A glutamate in a loop of the target, the molybdopterin synthase sulfur carrier subunit from Bacillales, lies where the two chains of an antibody Fv meet. Binding effects, like the structures behind them, are all calculated here, never measured.

Target sequence: MIKVLFFAHLKDAVGNEKVSVEETGWTVAELKNKMATDYGLEELNTVMTAVNEEFADDETVLSDGDTVAFIPPVSGG

Starting antibody: VH: QVQLVQSGAEVAKPGTSVKLSCKASGYFSTSNKFQWVKQRPGQGLEWIGTINVDFGITGYAQKFQGKATLTADKSSKTVYMHLSSLASEDSAVYYCARLVTYGVVPYSYWGQGTSVTVSS VL: DIVMTQSHLSMSTSLGDPVSITCKASQDVRLNVAWYQQKPGQSPRRLIYSAYRRDIGVPDRFTGSGAGTDFTFTISSVQAEDLAVYYCQQHRRTPRTFGGGTKLEIK

Computed backbone of the complex, before any changes:
């Protein structure tokens, strides 16, 4: 299970500050696509991503127990 | 399509500095992460550092902290690497690279490289 | 820093033969390994990311395998255009360190 944390205006858009995802072995890019599809989030293509409090790129592979944070740009929007 | 065009070759004296540029053309709005890589003649690739242009966040390999400084000009779609206190071991080709994701597929685009020669 | 070690500096092979290049990480990198090809006089090109995934436009003769600390890059049938140096890179942690490279020579 992967925990996804949404920061700033993203948590308002999702209606929650965190969600759980059961799929493992996905890349960050695949997780972003799933979250964008599930919650109608287009801005996930520009967020900063952290996995277990370390900055991660779209090709980073996620494992069971990982925590993923999506942090939008400071301009907030 | 994305292209990265790097600045021209540099010849510099020891103890001086140079500023290399890497200009992105084409689509720029999805991912603004750039990386820099060093390659000495006949040697392998060394990762220098990264810059996220949107957040102004940089990260460096410890070997390059204090040697390399990454900056960006978002309006001109250009990233820069400043190399300070040049020495002979800084003579190398320097590549910039950009990671861009389209859908779920990440792409890796590389500049043509900039040769830096530090001559006594 | 995570050290990536490629035990062979060079390998010779014949056209049509398979070849495998290995890479060992000093720490567990899970599946976070990429493989790069650098042909003479050219910029590096990423072929494989996330241990197994081919970049777009990369022929299926190029495959990756491994997990944890031990990784393998395989060319199933070597072609003339595969003359290059091949580098592994871990992408789990900054700095995203490269292996020392393995030069593939075609007999």
């Amino acid at each position: 299970m992967i925990k996804v944390l949404f920061f700033a205006h993203l948590k308002d858009a999702v209606g929650n500050e965190k969600v759980s995802v059961e799929e493992t072995g996905w890349t960050v890019a695949e997780l972003k696509n799933k979250m964008a599809t599930d919650y109608g989030l287009e801005e996930l293509n520009t967020v900063m991503t952290a996995v277990n409090e370390e900055f991660a790129d779209d090709e980073t592979v996620l494992s069971d127990g990982d925590t993923v944070a999506f942090i939008p740009p400071v301009s907030g929007g | 399509q994305v292209q990265l065009v790097q600045s021209g070759a540099e010849v510099a004296k020891p103890g001086t500095s140079v500023k290399l540029s890497c200009k992105a053309s084409g689509y720029f709005s999805t991912s603004n992460k750039f990386q820099w890589v060093k390659q000495r003649p006949g040697q392998g690739l060394e990762w220098i550092g990264t810059i996220n242009v949107d957040f102004g966040i940089t990260g460096y390999a410890q070997k390059f902290q204090g040697k390399a400084t990454l900056t960006a000009d978002k309006s001109s779609k250009t990233v820069y690497m400043h190399l300070s206190s040049l020495a002979s071991e800084d003579s190398a080709v320097y590549y910039c690279a950009r990671l861009v994701t389209y859908g779920v597929v990440p792409y890796s685009y590389w500049g043509q490289g900039t040769s830096v020669t530090v001559s006594s | 820093d995570i050290v990536m070690t490629q035990s062979h500096l060079s390998m010779s092979t014949s056209l049509g033969d398979p070849v495998s290049i290995t890479c060992k990480a000093s720490q567990d990198v899970r599946l976070n390994v990429a493989w790069y090809q650098q042909k003479p006089g050219q910029s590096p090109r990423r072929l494989i990311y996330s241990a197994y995934r081919r970049d777009i436009g990369v022929p299926d003769r190029f495959t990756g395998s491994g997990a944890g600390t031990d990784f393998t890059f395989t060319i199933s049938s070597v072609q003339a255009e595969d003359l290059a140096v091949y580098y592994c890179q871990q992408h789990r942690r900054t700095p995203r360190t490269f292996g020392g490279g393995t030069k593939l020579e075609i007999k």

Numbering runs sequentially along each chain. Antibody residues are marked VH or VL, and unmarked residues are the target's. That glutamate, Glu59, follows Asp57 and Asp58 in an acidic stretch, and a hydrophobic patch around Met48 lies nearby. Each variant is compared with the incumbent, the best design so far.

VH Ser29 in CDR-H1 and VH Asn52 in CDR-H2 have no steady contact with the target. Is a variant with VH serine 29 to lysine and asparagine 52 to alanine a worse binder than the starting design?

Prediction: no, it is better, and it becomes the incumbent. The lysine only grazes Asn45 and Thr46 and the alanine makes no lasting contact, so the interface offers little explanation.

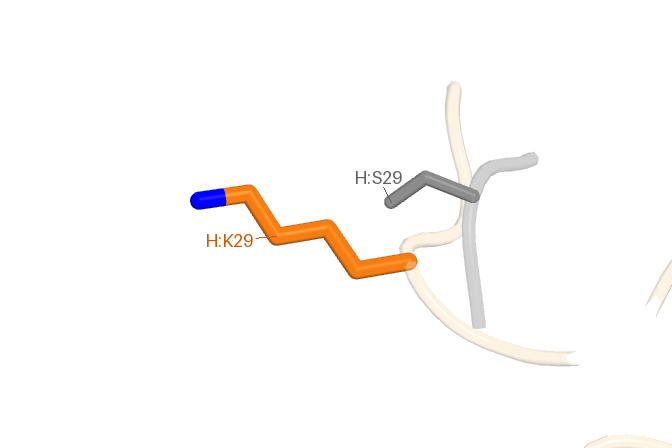
VH serine 29 to lysine, with the old side chain gray and the new one orange; target residues, blue in other close-ups, are too distant to be drawn. In every panel, a dashed line is a polar contact in that particular model; the discussion ignores those that don't recur across predictions.

In CDR-H2, VH Phe55 rests on Val47, Met48, Pro72 and Pro73, and VH Ile57 on Met48 and the target's own Phe55. VH Thr30 brushes Asn45 and Thr46, while VH Thr101 in CDR-H3 hydrogen-bonds to Asp58. Would VH threonine 30 to isoleucine, phenylalanine 55 to leucine, isoleucine 57 to valine and threonine 101 to valine help or hurt?

Prediction: they hurt badly, and the incumbent stays. No reliable bound arrangement emerges. Smaller side chains may cover the hydrophobic patch poorly, and valine lacks a hydroxyl for Asp58, but the blame cannot be divided.

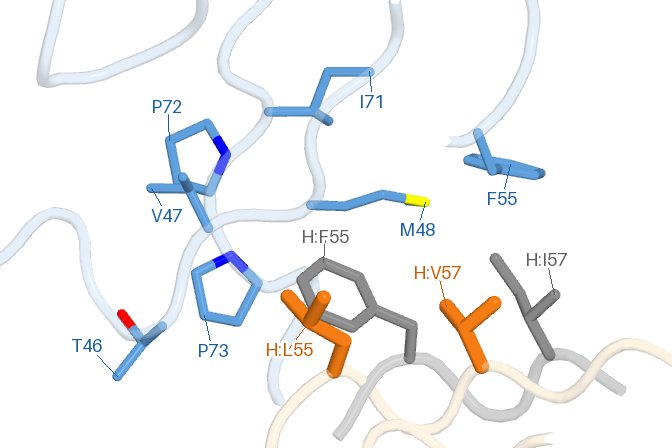
VH phenylalanine 55 to leucine and isoleucine 57 to valine, with target Val47, Met48, Phe55, Pro72 and Pro73.

VH Lys29 and VH Thr30 both skim Asn45 and Thr46. Does a variant with VH lysine 29 to serine and threonine 30 to alanine enhance binding?

Prediction: no, binding is essentially unaltered, so neither swap is kept. The alanine settles against Pro73 and the serine remains at the fringe, which suggests that the lysine is dispensable.

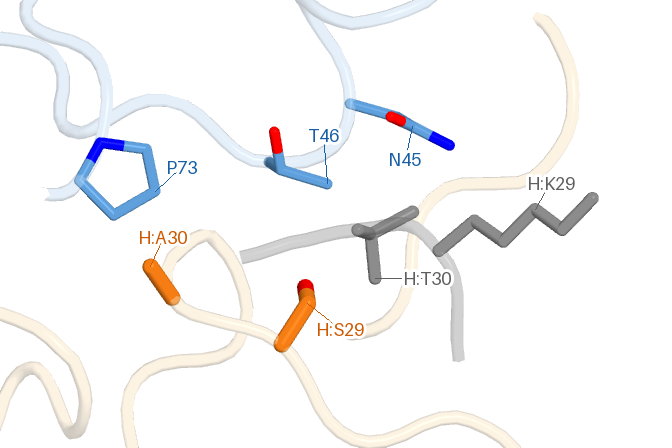
VH threonine 30 to alanine and lysine 29 to serine, the old binder laid onto the new pose, with Asn45, Thr46 and Pro73.

VH Lys29 still sits lightly by Asn45 and Thr46, and VH Ile57 leans on Met48 and target Phe55. What do VH lysine 29 to aspartate and isoleucine 57 to methionine do to the strength of the complex?

Prediction: nothing notable, and the incumbent stands. Methionine reaches the same hydrophobic partners, and VH Gln35 gains a hydrogen bond to Asp57. The reversed charge is probably too peripheral to matter.

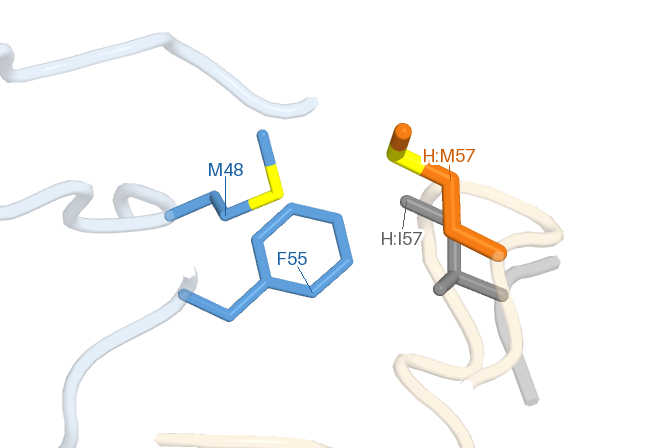
VH isoleucine 57 to methionine, with target Met48 and Phe55.

VH Leu99 in CDR-H3 lies against Asp57, and the framework residue VL Tyr49 against Glu59. Would you expect VH leucine 99 to isoleucine and VL tyrosine 49 to leucine to destabilise the complex?

Prediction: yes, severely, and both are discarded. The complex cannot be modelled with confidence. Losing the aromatic wall beside Glu59 is a plausible cause, though isoleucine's branching near the backbone could also disturb CDR-H3.

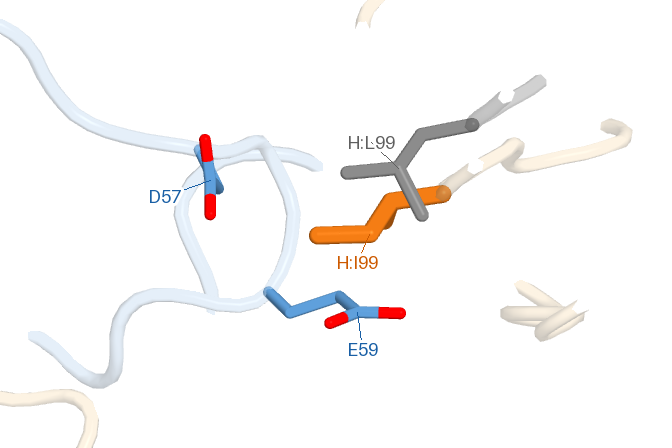
VH leucine 99 to isoleucine, with Asp57 and Glu59.

VH Thr101 touches and hydrogen-bonds to Asp58, while VL His91 in CDR-L3 flanks Glu59. Could VH threonine 101 to arginine and VL histidine 91 to methionine cost the antibody some grip?

Prediction: yes, the grip loosens, and the incumbent holds. Arginine forms a salt bridge with Asp58 and a hydrogen bond to Asn45, but brings its positive charge close to Lys32. Methionine leaves Glu59 and just reaches Asp57. Repulsion, the lost Glu59 contact, or both may outweigh the new bonds.

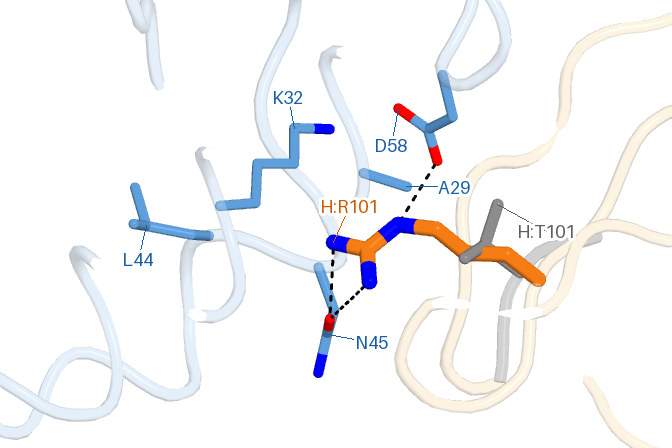
VH threonine 101 to arginine, with Ala29, Lys32, Asn45 and Asp58.

VH Ser31 shares a backbone hydrogen bond with Asn45, and VH Asp54 grazes Pro73. Is a variant with VH serine 31 to alanine and aspartate 54 to leucine worse at binding?

Prediction: no, the two designs are comparable, and the incumbent remains. Alanine keeps the backbone bond, which needs no hydroxyl, and rests on Thr46, which the leucine only brushes. Contact with Met48 passes from VH Ile57 to VH Ala52, perhaps an even trade.

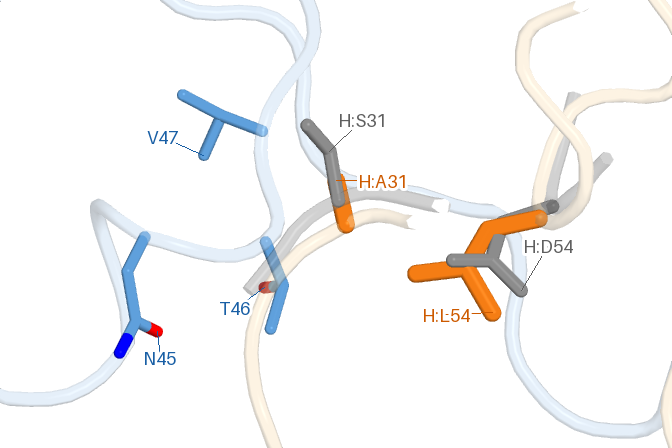
VH serine 31 to alanine and aspartate 54 to leucine, with Asn45, Thr46 and Val47.

VH Phe28 has no stable partner on the target, and VH Thr30 is at the edge of Asn45 and Thr46. Would VH phenylalanine 28 to serine and threonine 30 to serine help or hurt?

Prediction: they help, and both are carried forward. VH Ser28 makes no steady contact and VH Ser30 merely skims Asn45, so the benefit may be indirect. Farther off, VH Pro106 now meets Asp58 and Glu59, while VH Thr101 packs less against Asp58.

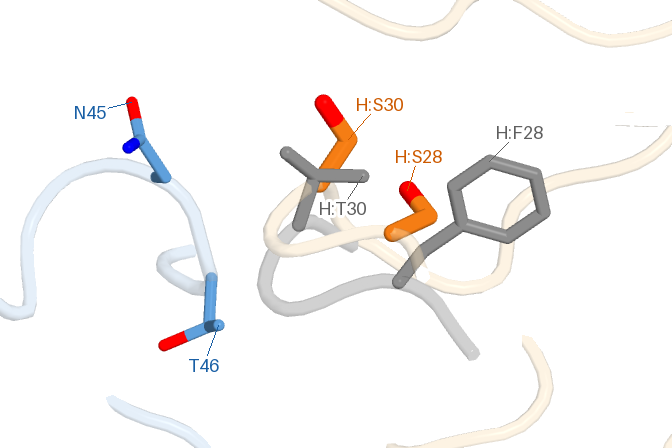
VH threonine 30 to serine and phenylalanine 28 to serine, with Asn45 and Thr46.

VH Ser31 now rests on Thr46 as well as bonding to the Asn45 backbone, and VH Pro106 in CDR-H3 lies against Asp58 and Glu59. Does a variant with VH serine 31 to proline and proline 106 to valine enhance binding?

Prediction: yes, and it takes over as incumbent. Proline keeps Thr46 but loses the backbone bond, valine retains both acidic neighbours, and VH Ala52 picks up Met48. Moving a rigid proline from one loop to another may improve their fit, though the contacts do not establish this.

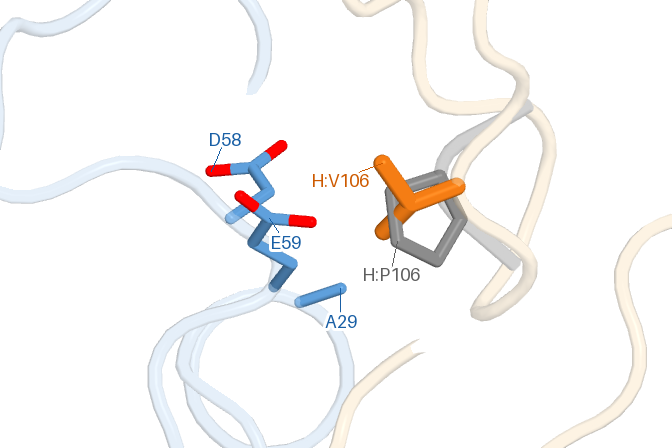
VH proline 106 to valine, with Ala29, Asp58 and Glu59.

VH Leu99 presses on Asp57 and Glu59, and VH Val104 on the helix residues Glu30 and Asn33. VL Leu31 in CDR-L1 contacts Val61, and VL Thr94 grazes Glu54. What happens to the strength of the complex with VH leucine 99 to serine and valine 104 to threonine, plus VL leucine 31 to glycine and threonine 94 to methionine?

Prediction: it strengthens, and the whole set joins the incumbent. Serine hydrogen-bonds to Glu59, while VL Arg96 gives up a salt bridge to that residue. Threonine keeps valine's partners, glycine hardly reaches Val61, and methionine has no steady contact. Hydroxyls plausibly suit these polar surroundings better than hydrocarbon does, but no swap is tested alone.

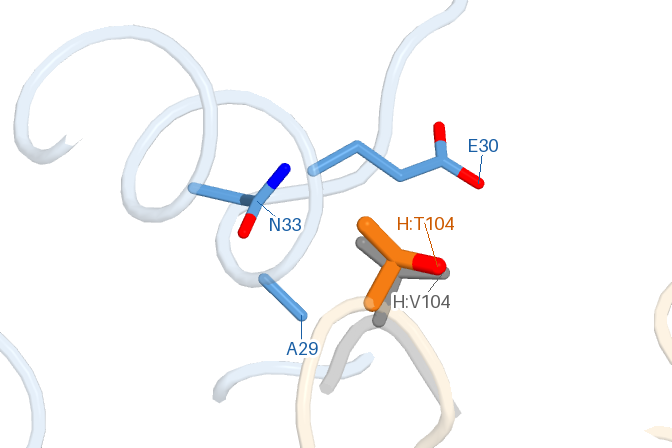
VH valine 104 to threonine, with Ala29, Glu30 and Asn33.

VH Pro31 sits on Thr46, while VL Asn32 touches Val61 and hydrogen-bonds to its backbone. Would you expect VH proline 31 to leucine and VL asparagine 32 to lysine to destabilise the complex?

Prediction: yes, greatly, so the incumbent stays. Leucine restores the Asn45 backbone bond, and lysine keeps the Val61 bond while lying against Thr60. However, VL His91 loses Glu59, VH Ile57 loses target Phe55, and VH Lys33 loses its bond to the Ala56 backbone. The longer side chains may nudge the antibody out of position.

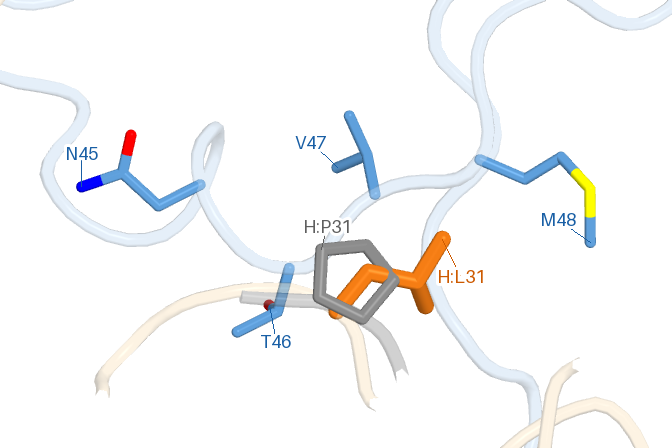
VH proline 31 to leucine, with Asn45, Thr46, Val47 and Met48.

VH Lys29 remains marginal to Asn45 and Thr46, and VH Thr101 bonds to Asp58. Could VH lysine 29 to glycine and threonine 101 to serine cost some grip?

Prediction: no, the grip stays much as before, and so does the incumbent. Glycine has no steady contact, while serine preserves the Asp58 hydrogen bond, suggesting that threonine's methyl adds little.

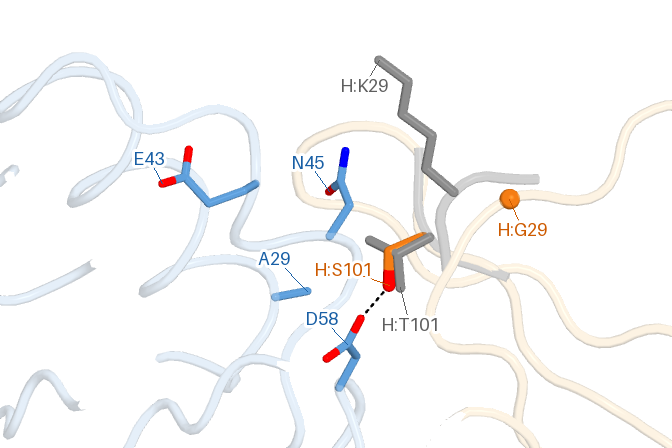
VH threonine 101 to serine and lysine 29 to glycine, with Ala29, Glu43, Asn45 and Asp58.

VH Ser99 bonds to Glu59, VH Gly103 skims Ala29 and Asn33, VH Val106 lies on Asp58 and Glu59, and VL Arg96 forms a salt bridge with Asp57. Is binding worse with VH serine 99 to aspartate, glycine 103 to serine and valine 106 to isoleucine, plus VL arginine 96 to phenylalanine?

Prediction: yes, far worse, and none is kept. No dependable pose is found. Adding a negative charge and removing a positive one beside the acidic loop is the likeliest explanation.

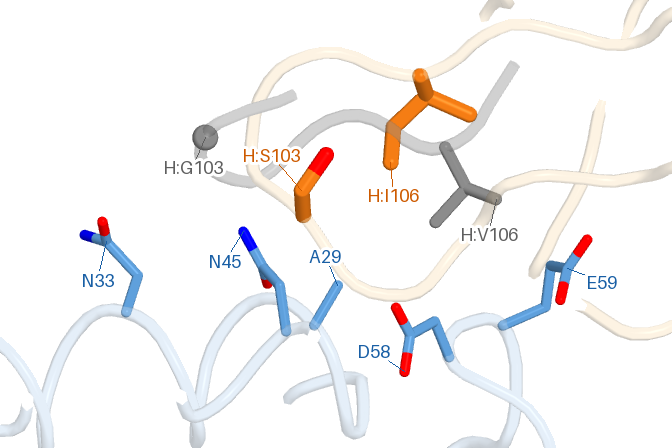
VH valine 106 to isoleucine and glycine 103 to serine, laid onto the earlier design's pose, with Ala29, Asn33, Asp58 and Glu59.

VH Pro31 contacts Thr46, whereas VH Gly56 has no regular partner. Would VH proline 31 to asparagine and glycine 56 to aspartate help or hurt?

Prediction: neither, really, and the incumbent continues. Asparagine trades the Thr46 contact for the Asn45 backbone bond, apparently at similar value, and the aspartate does not engage the target.

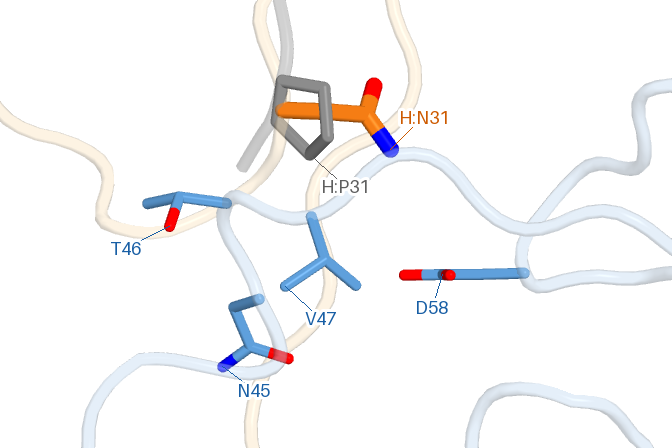
VH proline 31 to asparagine, with Asn45, Thr46, Val47 and Asp58.

VH Thr101 offers its hydroxyl to Asp58, and VH Gly103 brushes Ala29 and Asn33. Does a variant with VH threonine 101 to histidine and glycine 103 to serine enhance binding?

Prediction: no, binding is about the same, and neither is adopted. Histidine rests against Ala29, Lys32 and Asp58 and hydrogen-bonds to Asn45 instead. Being mostly uncharged, it probably avoids the repulsion that arginine faces. Serine stays as marginal as glycine.

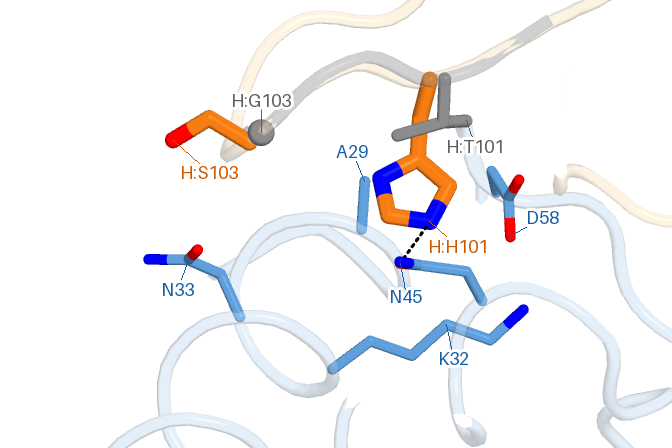
VH threonine 101 to histidine and glycine 103 to serine, with Ala29, Lys32, Asn33, Asn45 and Asp58.

The best design overall carries VH Ser28, Lys29, Ser30, Pro31, Ala52, Ser99, Thr104 and Val106, with VL Gly31 and Met94. Its interface is confidently modelled, and it is predicted to bind far better than the starting antibody.

Final antibody: VH: QVQLVQSGAEVAKPGTSVKLSCKASGYSKSPNKFQWVKQRPGQGLEWIGTIAVDFGITGYAQKFQGKATLTADKSSKTVYMHLSSLASEDSAVYYCARSVTYGTVVYSYWGQGTSVTVSS VL: DIVMTQSHLSMSTSLGDPVSITCKASQDVRGNVAWYQQKPGQSPRRLIYSAYRRDIGVPDRFTGSGAGTDFTFTISSVQAEDLAVYYCQQHRRMPRTFGGGTKLEIK

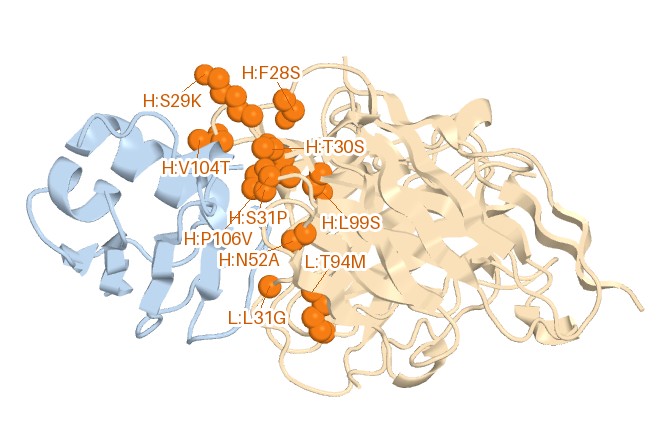
The final complex, with the target pale blue, the antibody pale orange and side chains that differ from the start as orange spheres.

The predictions favor meeting this target's acidic residues with positive charges and hydrogen-bond donors. Glu59 is enclosed by VL Arg46, Tyr49, Ser50 and His91 together with VH Ser99 and Val106. Asp57 pairs with VH Lys33 and VL Arg96, and Asp58 takes a small hydroxyl at VH 101, where histidine is also tolerated. Around the rim, VL Arg30, Arg53 and Arg93 pair with Asp66, Glu30 and Glu54, although these are never varied.

They also favor an aromatic ring at VH 55 and a sizeable hydrophobic side chain at VH 57 over the hydrophobic patch, and a compact polar residue at VL 32 beside Val61. VH 29 accepts either charge or none. The changes to avoid, each seen only alongside others, are negative charge facing the acidic loop, positive charge near Lys32, loss of VL Tyr49, His91 or Arg96, smaller side chains on the hydrophobic patch, and added bulk at VH 31 and VL 32 together.